Fitting a nanobody to the helices of a coiled-coil protein

A helical surface that mixes acidic, basic and nonpolar side chains poses an awkward chemical problem. A binder has to cover the nonpolar patches while supplying partners for any polar groups it shields from water. The target here, a coiled coil domain-containing protein from Nostocales, presents such a surface, and the binder is a nanobody of 120 residues. All structures and binding effects described are computed estimates that await confirmation by experiment.

Target sequence: MKTKEEYQAEMEEQISKLHTKIDELKVQASLAKADAKDKYHEQIEVLNDKYAVAREKLQELKASSGNAWQDIRAGLESAWDELQTSFKRASTHFK

Starting nanobody: QVQLVESGGGLVQAGGSLRLSCAASGFTEIPEIMAWYRQAPGKQRELVAAISKSGSTGYADFVKGRFTISRGNAKNTVYLQMNSLSVEDTAVYYCATLDITRYSDDASYWGQGTQVTVSS

Backbone model:
């Protein structure tokens, strides 16, 4: 069974790696022609919002003490799953 | 107060190289995207290269392979290494920040620009 510190480190790494991939999409959006920019900006906004929720839950988990992190974990995993799903959908619209 | 200061422009022979620098100060947060634009006389300003917070880069089609955008160690300096320059690269080059979350193509902040002139 993972400790809080092991779980926290793994989740932080996964979220950080996905954030880097989102940044790649942001760069593509910056280069896009005007007729494609609205689509890219809409996808980026969704990703930014879901990333912010996942980060918020990760910070809540990091700030918890004792066994309280177990109560927060399900919400973080849900936020992470939503972010991953949204990223996969968004990436189909980018090159 | 936010400031972007470009340097490194000048006169260079075709085929030559220049390295542009942009020093950024006054930001409370590292900007999501920093970019180089250029504007030649009589033309619209155009994006040349962009770099994200995490170091992801992108280039306009016309400069891919010849130019490299990068960040300095403190992430408050951005560079544009320009190789294989031609007369078509003659322009004023601007450093800019982009706030992609505001759904604007316009830069949030601009530098004053640095002239690059390529002679044949």
């Amino acid at each position: 069974m993972k400790t809080k510190e092991e779980y926290q480190a793994e989740m932080e790494e996964q979220i950080s790696k996905l954030h880097t991939k989102i940044d790649e999409l942001k760069v593509q959006a910056s280069l896009a022609k005007a007729d494609a920019k609205d689509k890219y900006h809409e996808q980026i906004e969704v990703l930014n919002d879901k990333y912010a929720v996942a980060r918020e839950k990760l910070q809540e988990l990091k700030a918890s003490s004792g066994n309280a992190w177990q109560d927060i974990r399900a919400g973080l995993e849900s936020a992470w799953d939503e972010l991953q799903t949204s990223f996969k959908r968004a990436s189909t619209h980018f090159k | 107060q936010v400031q972007l200061v470009e340097s490194g422009g000048g006169l260079v022979q075709a085929g030559g190289s220049l390295r542009l620098s942009c020093a950024a100060s006054g930001f409370t947060e590292i900007p999501e995207i920093m970019a180089w634009y250029r504007q030649a006389p009589g033309k619209q300003r155009e994006l040349v290269a962009a770099i994200s917070k995490s170091g992801s880069t992108g280039y306009a089609d016309f400069v891919k392979g010849r130019f490299t955008i990068s960040r300095g160690n403190a992430k408050n300096t951005v560079y544009l290494q320009m190789n294989s320059l031609s007369v078509e690269d003659t322009a004023v080059y601007y450093c800019a920040t982009l706030d992609i979350t505001r759904y604007s193509d316009d830069a949030s902040y601009w530098g004053q620009g640095t002239q690059v002139t390529v002679s044949s």

Residues are numbered sequentially along each chain, without an antibody numbering scheme. In the starting binder, Glu32 and Ile33 of CDR1 meet target Lys26, by a salt bridge and by packing respectively, while framework Leu47 rests on target Leu31. Ser52, Ser54 and Ser56 of CDR2 gather around target Asp23. In CDR3, Ile100 lies against target Lys26 and His41, and Asp105 pairs with target Lys37. Each variant is made from the best design so far and compared with it.

1. Histidines in place of both Leu98 and Ile100 in CDR3 compromise predicted affinity for the target. Leu98 only grazes target Ser30, but Ile100 gives target Lys26 and His41 a nonpolar surface to rest on. The variant has no reliably modelled pose. Polar rings may be poor substitutes for aliphatic side chains here, though the two effects cannot be separated. Neither replacement is kept.

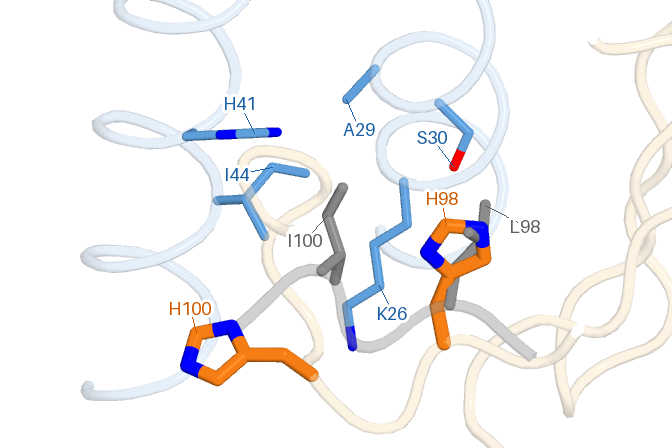
Histidines in place of Leu98 and Ile100, overlaid on the earlier pose near target Lys26, Ser30 and His41, with old side chains gray, new ones orange and target residues blue. Dashes in these pictures mark polar contacts in a single prediction; only those that persist from model to model count as bonds in the text.

2. Per the model, asparagine in place of Thr101 probably does not alter affinity appreciably. This CDR3 position trades a faint contact with target Asn48 for a backbone hydrogen bond to target His41. A new hydrogen bond may only repay the cost of displacing water. Thr101 stays.

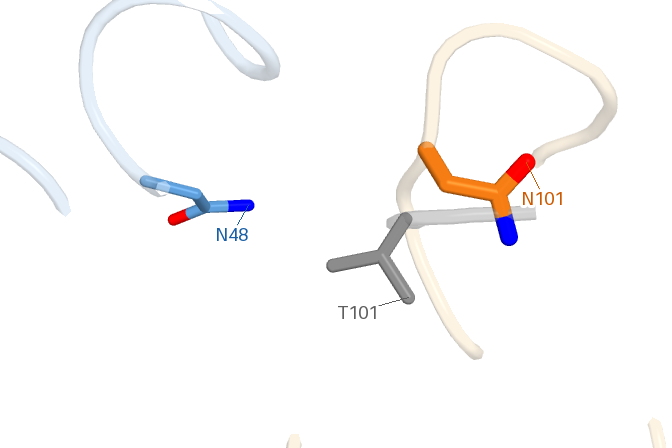
Asparagine in place of Thr101, with target Asn48.

3. With proline in place of Gly58 and serine in place of Asp105, predicted binding is down. Gly58 of CDR2 lightly touches target Val27 and Leu31, Asp105 of CDR3 forms the salt bridge to target Lys37, and the variant cannot be placed with confidence. Losing the charge pair, constraining the backbone or both could be responsible. The starting design stands.

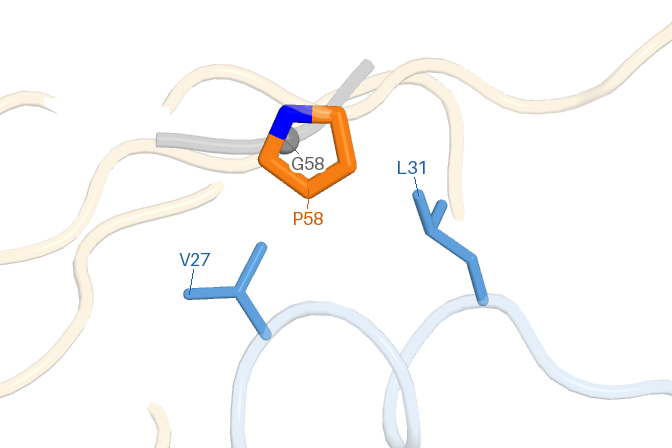
Proline in place of Gly58, with target Val27 and Leu31.

4. If the binder carries tyrosine in place of Ser52, it is expected to bind less strongly. The small CDR2 serine sits directly against target Asp23, where an aromatic ring probably lacks room, although no dependable pose emerges to show a clash. The tyrosine is dropped.

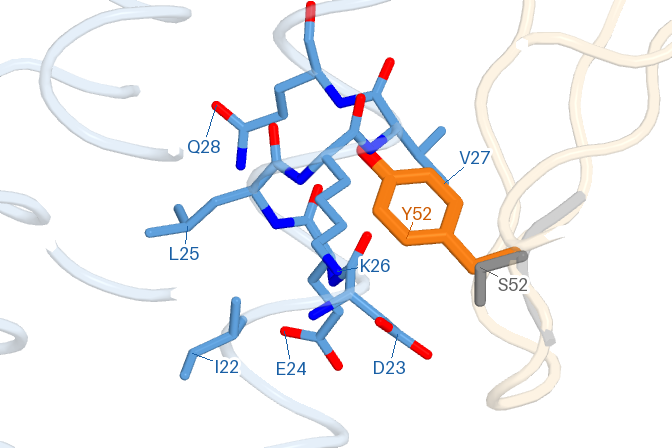
Tyrosine in place of Ser52, overlaid on the earlier pose beside target Ile22 through Gln28.

5. Put simply, proline in place of Ser56 makes the binder stick more tightly in the model. It preserves the serine's packing against target Asp23 and Glu24 and also reaches target Thr20, one helical turn away. The ring offers a compact nonpolar surface and may also steady the CDR2 loop. Pro56 is carried forward.

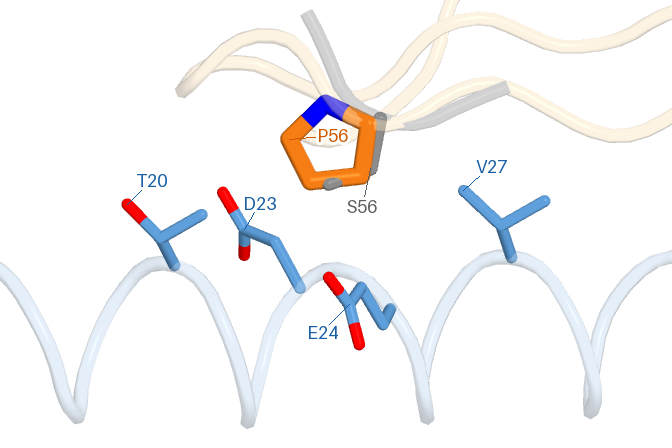
Proline in place of Ser56, with target Thr20, Asp23, Glu24 and Val27.

6. Tryptophan in place of Tyr59, together with tyrosine in place of Ser104, reduces computed affinity. Before and after, position 59 in CDR2 only skims target Leu31, and position 104 in CDR3 only skims target His41, so the larger rings add little contact. Elsewhere, binder Ser54 gains packing against target Asp23 and binder Arg102 gains a backbone hydrogen bond to target His41, while binder Asp105 loses its packing against that histidine. These mixed shifts do not clearly explain the decline. Both replacements are discarded.

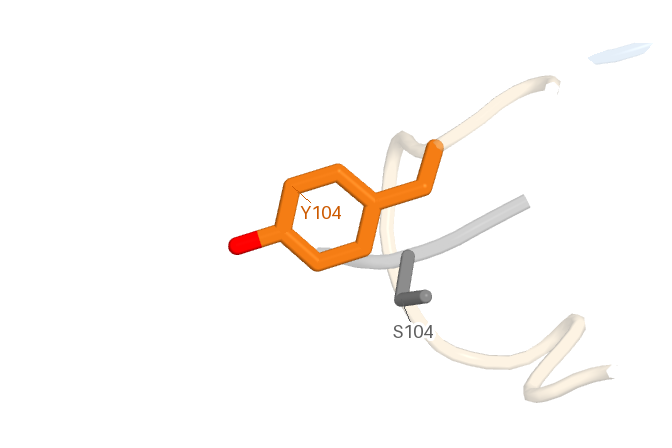
Tyrosine in place of Ser104, with no target residue near enough to be drawn.

7. According to the model, threonine in place of Ser54 probably boosts affinity. This CDR2 position keeps both its backbone and side-chain hydrogen bonds to target Asp23 and now packs against target His19, Thr20 and Asp23. Threonine retains the hydroxyl and adds a methyl group, which plausibly fills space along the helix. The gain comes despite the loss of a salt bridge between binder Arg102 and target Glu45. Thr54 joins Pro56 in the best design so far.

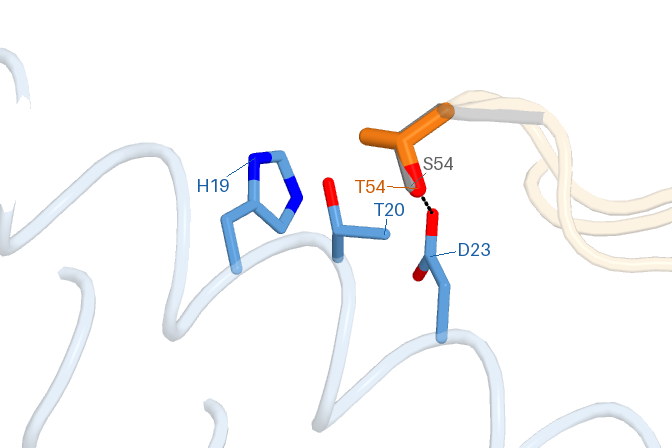
Threonine in place of Ser54, with target His19, Thr20 and Asp23.

8. For alanine in place of Thr54, the prediction is that binding is sharply down. Alanine has no hydroxyl to offer target Asp23 and less surface to lay against target His19 and Thr20. No trustworthy pose is found, but the result suggests that threonine's side chain contributes substantially. Thr54 is retained.

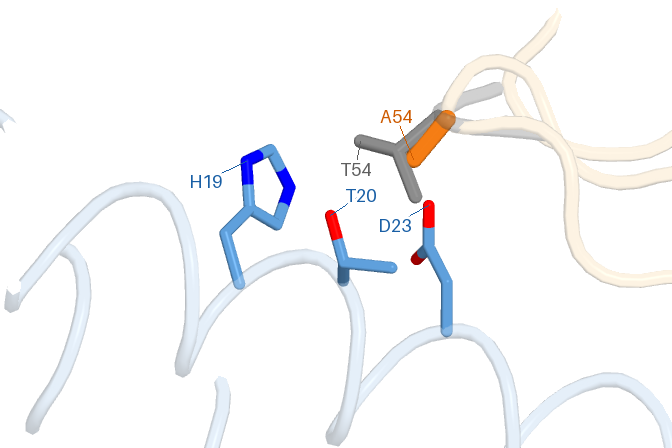
Alanine in place of Thr54, overlaid on the earlier pose with target His19, Thr20 and Asp23.

9. Given tryptophan in place of Ile33, the binder is predicted to bind far less strongly. Ile33 of CDR1 rests against target Lys26, the same lysine that pairs with binder Glu32. A bulky indole could crowd this arrangement, though the variant's binding geometry is uncertain. Ile33 stays.

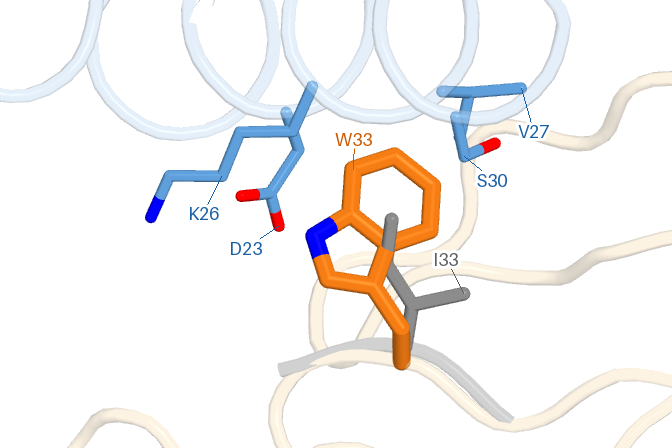
Tryptophan in place of Ile33, overlaid on the earlier pose with target Asp23, Lys26, Val27 and Ser30.

10. In short, threonine in place of Ala50 leaves the modelled binder sticking about as tightly as before. The CDR2 alanine brushes target Ser30, and threonine brushes both that residue and target Val27. There seems to be room for a slightly larger side chain, but little reward for such light contact. The replacement is not carried forward.

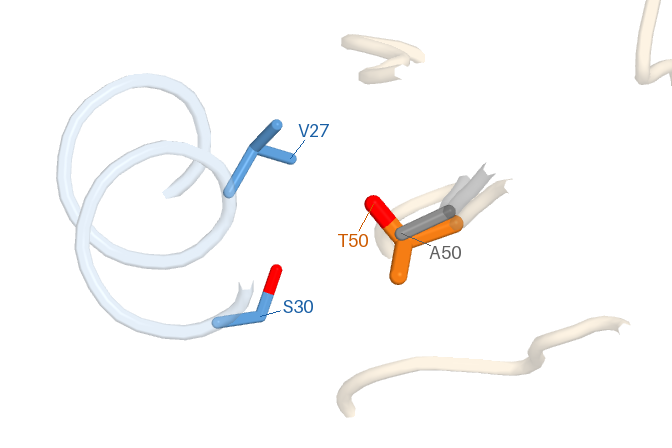
Threonine in place of Ala50, with target Val27 and Ser30.

11. Histidine in place of Ala50 severely compromises predicted affinity. Where alanine lies just within reach of target Ser30, histidine yields no convincing bound arrangement. A space that accepts threonine may still be too narrow for a rigid imidazole ring. Ala50 remains.

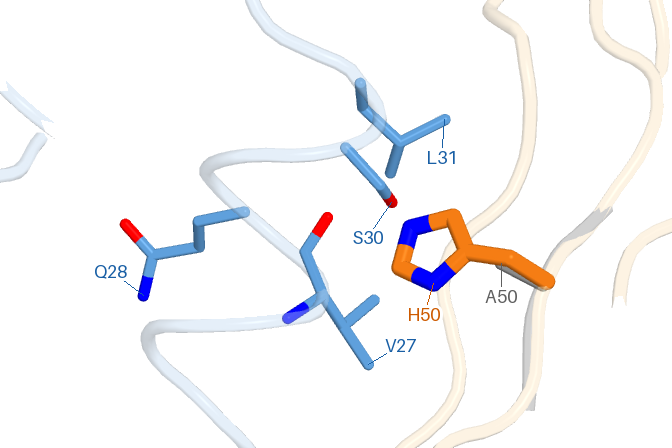
Histidine in place of Ala50, overlaid on the earlier pose with target Val27, Gln28, Ser30 and Leu31.

12. Per the model, aspartate in place of Thr54 probably lowers affinity by a wide margin. Threonine's hydroxyl can donate a hydrogen bond to target Asp23, whereas a carboxylate cannot and brings a like charge. Repulsion is a reasonable inference, with no firm pose to confirm it. The aspartate is rejected.

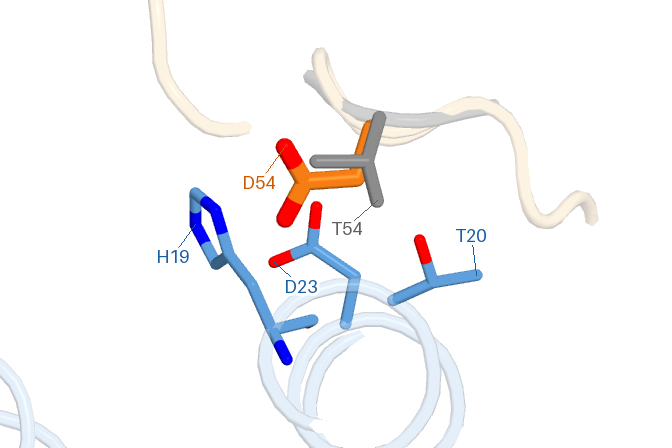
Aspartate in place of Thr54, overlaid on the earlier pose with target His19, Thr20 and Asp23.

13. With alanine in place of Ser52 and glycine in place of Ser104, computed binding is up. Ala52 in CDR2 packs against target Asp23 as the serine does, and position 104 in CDR3 remains in marginal contact with target His41. The visible gain lies elsewhere, as binder Arg102 recovers its salt bridge to target Glu45. Glycine may let CDR3 settle differently, or alanine may avoid burying a hydroxyl, but neither can be credited alone. Both enter the best design so far.

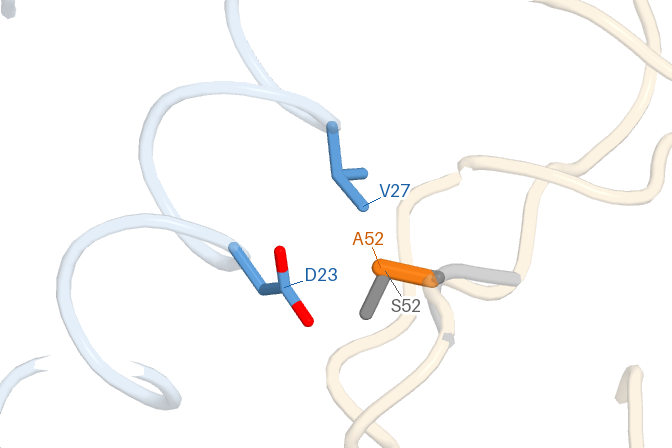
Alanine in place of Ser52, with target Asp23 and Val27.

14. If leucine stands in place of Thr54, the binder is expected to bind less strongly. Leucine still packs against target His19 and Asp23 and keeps the backbone hydrogen bond, but it loses the side-chain bond to that aspartate and the packing against target Thr20. Extra nonpolar bulk apparently does not make up the difference, and Thr54 is kept.

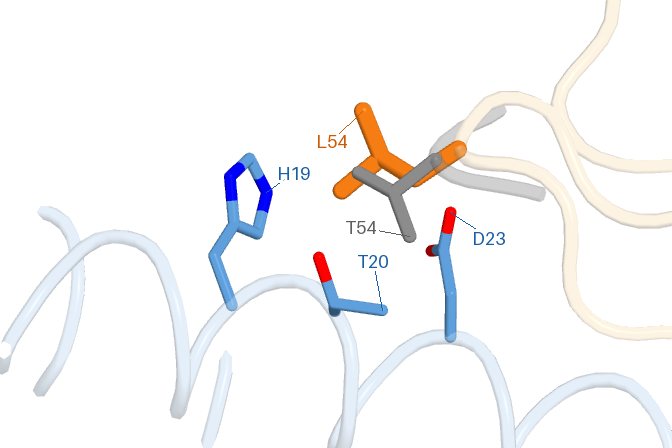
Leucine in place of Thr54, with target His19, Thr20 and Asp23.

15. Put simply, tryptophan in place of Gly58 is predicted to make the binder stick far less tightly. Target Val27 and Leu31, at the edge of this CDR2 glycine's reach, would be chemically suitable partners for an indole, yet the variant finds no well-defined pose. The gap may be too small, or the backbone may need glycine's freedom. Either reading also fits variant 3, which has proline here. Gly58 stays.

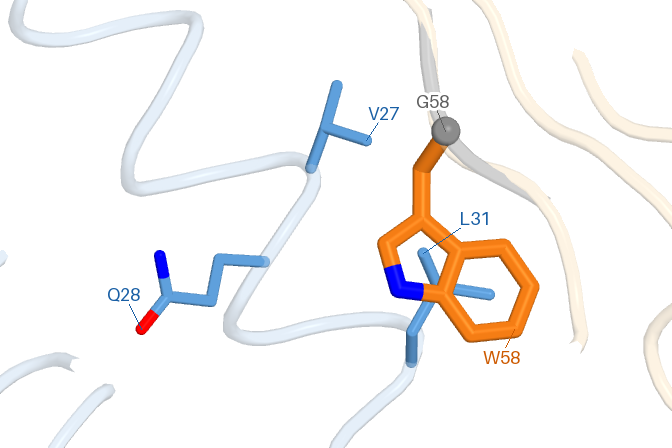
Tryptophan in place of Gly58, with target Val27, Gln28 and Leu31.

16. Glutamine in place of Pro56 greatly weakens computed affinity. The replacement removes the ring that lies against target Thr20, Asp23 and Glu24, and the complex can no longer be modelled with confidence. A long, flexible, polar side chain probably reproduces neither proline's compact fit nor its restraint on CDR2. Pro56 is retained.

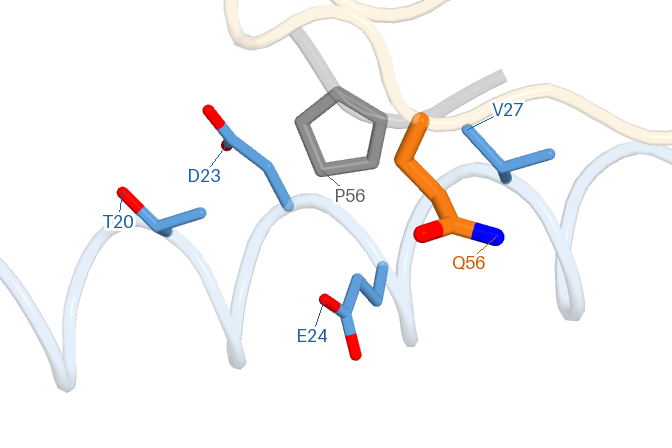
Glutamine in place of Pro56, with target Thr20, Asp23, Glu24 and Val27.

17. By the model's estimate, lysine in place of Thr54 probably lowers affinity a great deal. Packing against target His19, Thr20 and Asp23 persists, as does the backbone hydrogen bond. However, the side-chain hydrogen bond to target Asp23 disappears, and no salt bridge replaces it. An opposite charge seems to be of little use unless it is positioned to pair, and it may be costly to shield from water. The lysine is dropped.

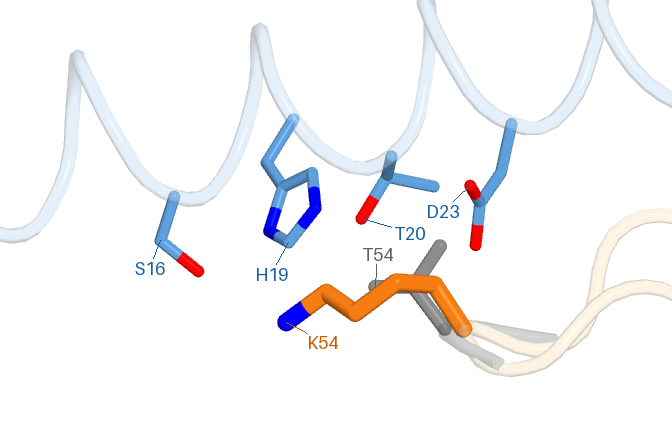
Lysine in place of Thr54, with target Ser16, His19, Thr20 and Asp23.

18. For glutamate in place of Pro56 together with serine in place of Gly104, predicted binding is steeply down. Glutamate removes the proline ring and would put a negative charge near target Asp23 and Glu24, while serine undoes part of variant 13 near target His41. No reliable pose results. Variant 16 makes the loss of proline a plausible cause, but the serine's share is unknown. Neither replacement is kept.

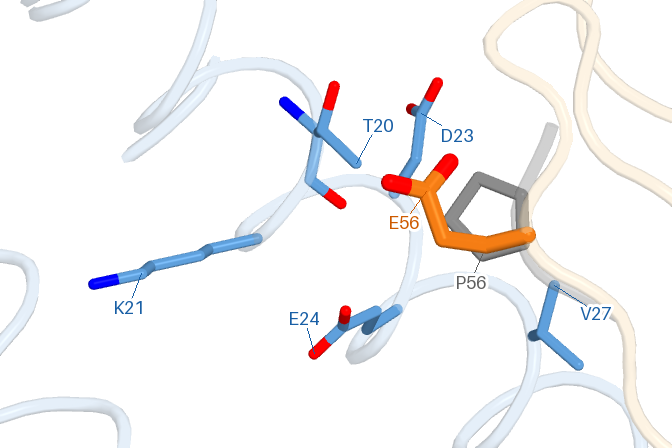
Glutamate in place of Pro56, overlaid on the earlier pose with target Thr20, Asp23 and Glu24.

The best design overall is variant 13, which differs from the start by Ala52, Thr54, Pro56 and Gly104. It is predicted to bind far better than the starting nanobody, and its interface is modelled with moderate confidence.

Final nanobody: QVQLVESGGGLVQAGGSLRLSCAASGFTEIPEIMAWYRQAPGKQRELVAAIAKTGPTGYADFVKGRFTISRGNAKNTVYLQMNSLSVEDTAVYYCATLDITRYGDDASYWGQGTQVTVSS

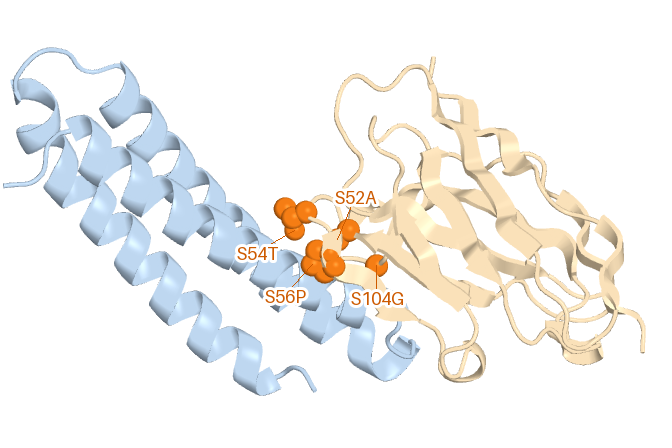
The whole final complex, with the target pale blue, the binder pale orange and the side chains that differ from the start as orange spheres.

Against this target, the predictions favor a compact CDR2 fitted around target Asp23. Binder position 54 does best with threonine, which combines a hydrogen-bonding hydroxyl with close packing, and position 56 with proline, which spans target Thr20, Asp23 and Glu24. Alanine at binder position 52 and glycine at 104 are favored as a pair.

The rest of the modelled interface combines aliphatic packing with charge pairs, although most of these contacts are not tested singly. Binder Ile33 and Ile100 lie against target Lys26, with Ile100 also reaching target His41 and Ile44, and binder Leu47 covers target Leu31. Binder Glu32, Arg102 and Asp105 pair with target Lys26, Glu45 and Lys37 respectively. The predictions disfavor bulky rings at binder positions 33, 50, 52 and 58, long polar side chains at 56, and exchanging the hydroxyl-bearing residue at 54 for a nonpolar one or for a charge of either sign.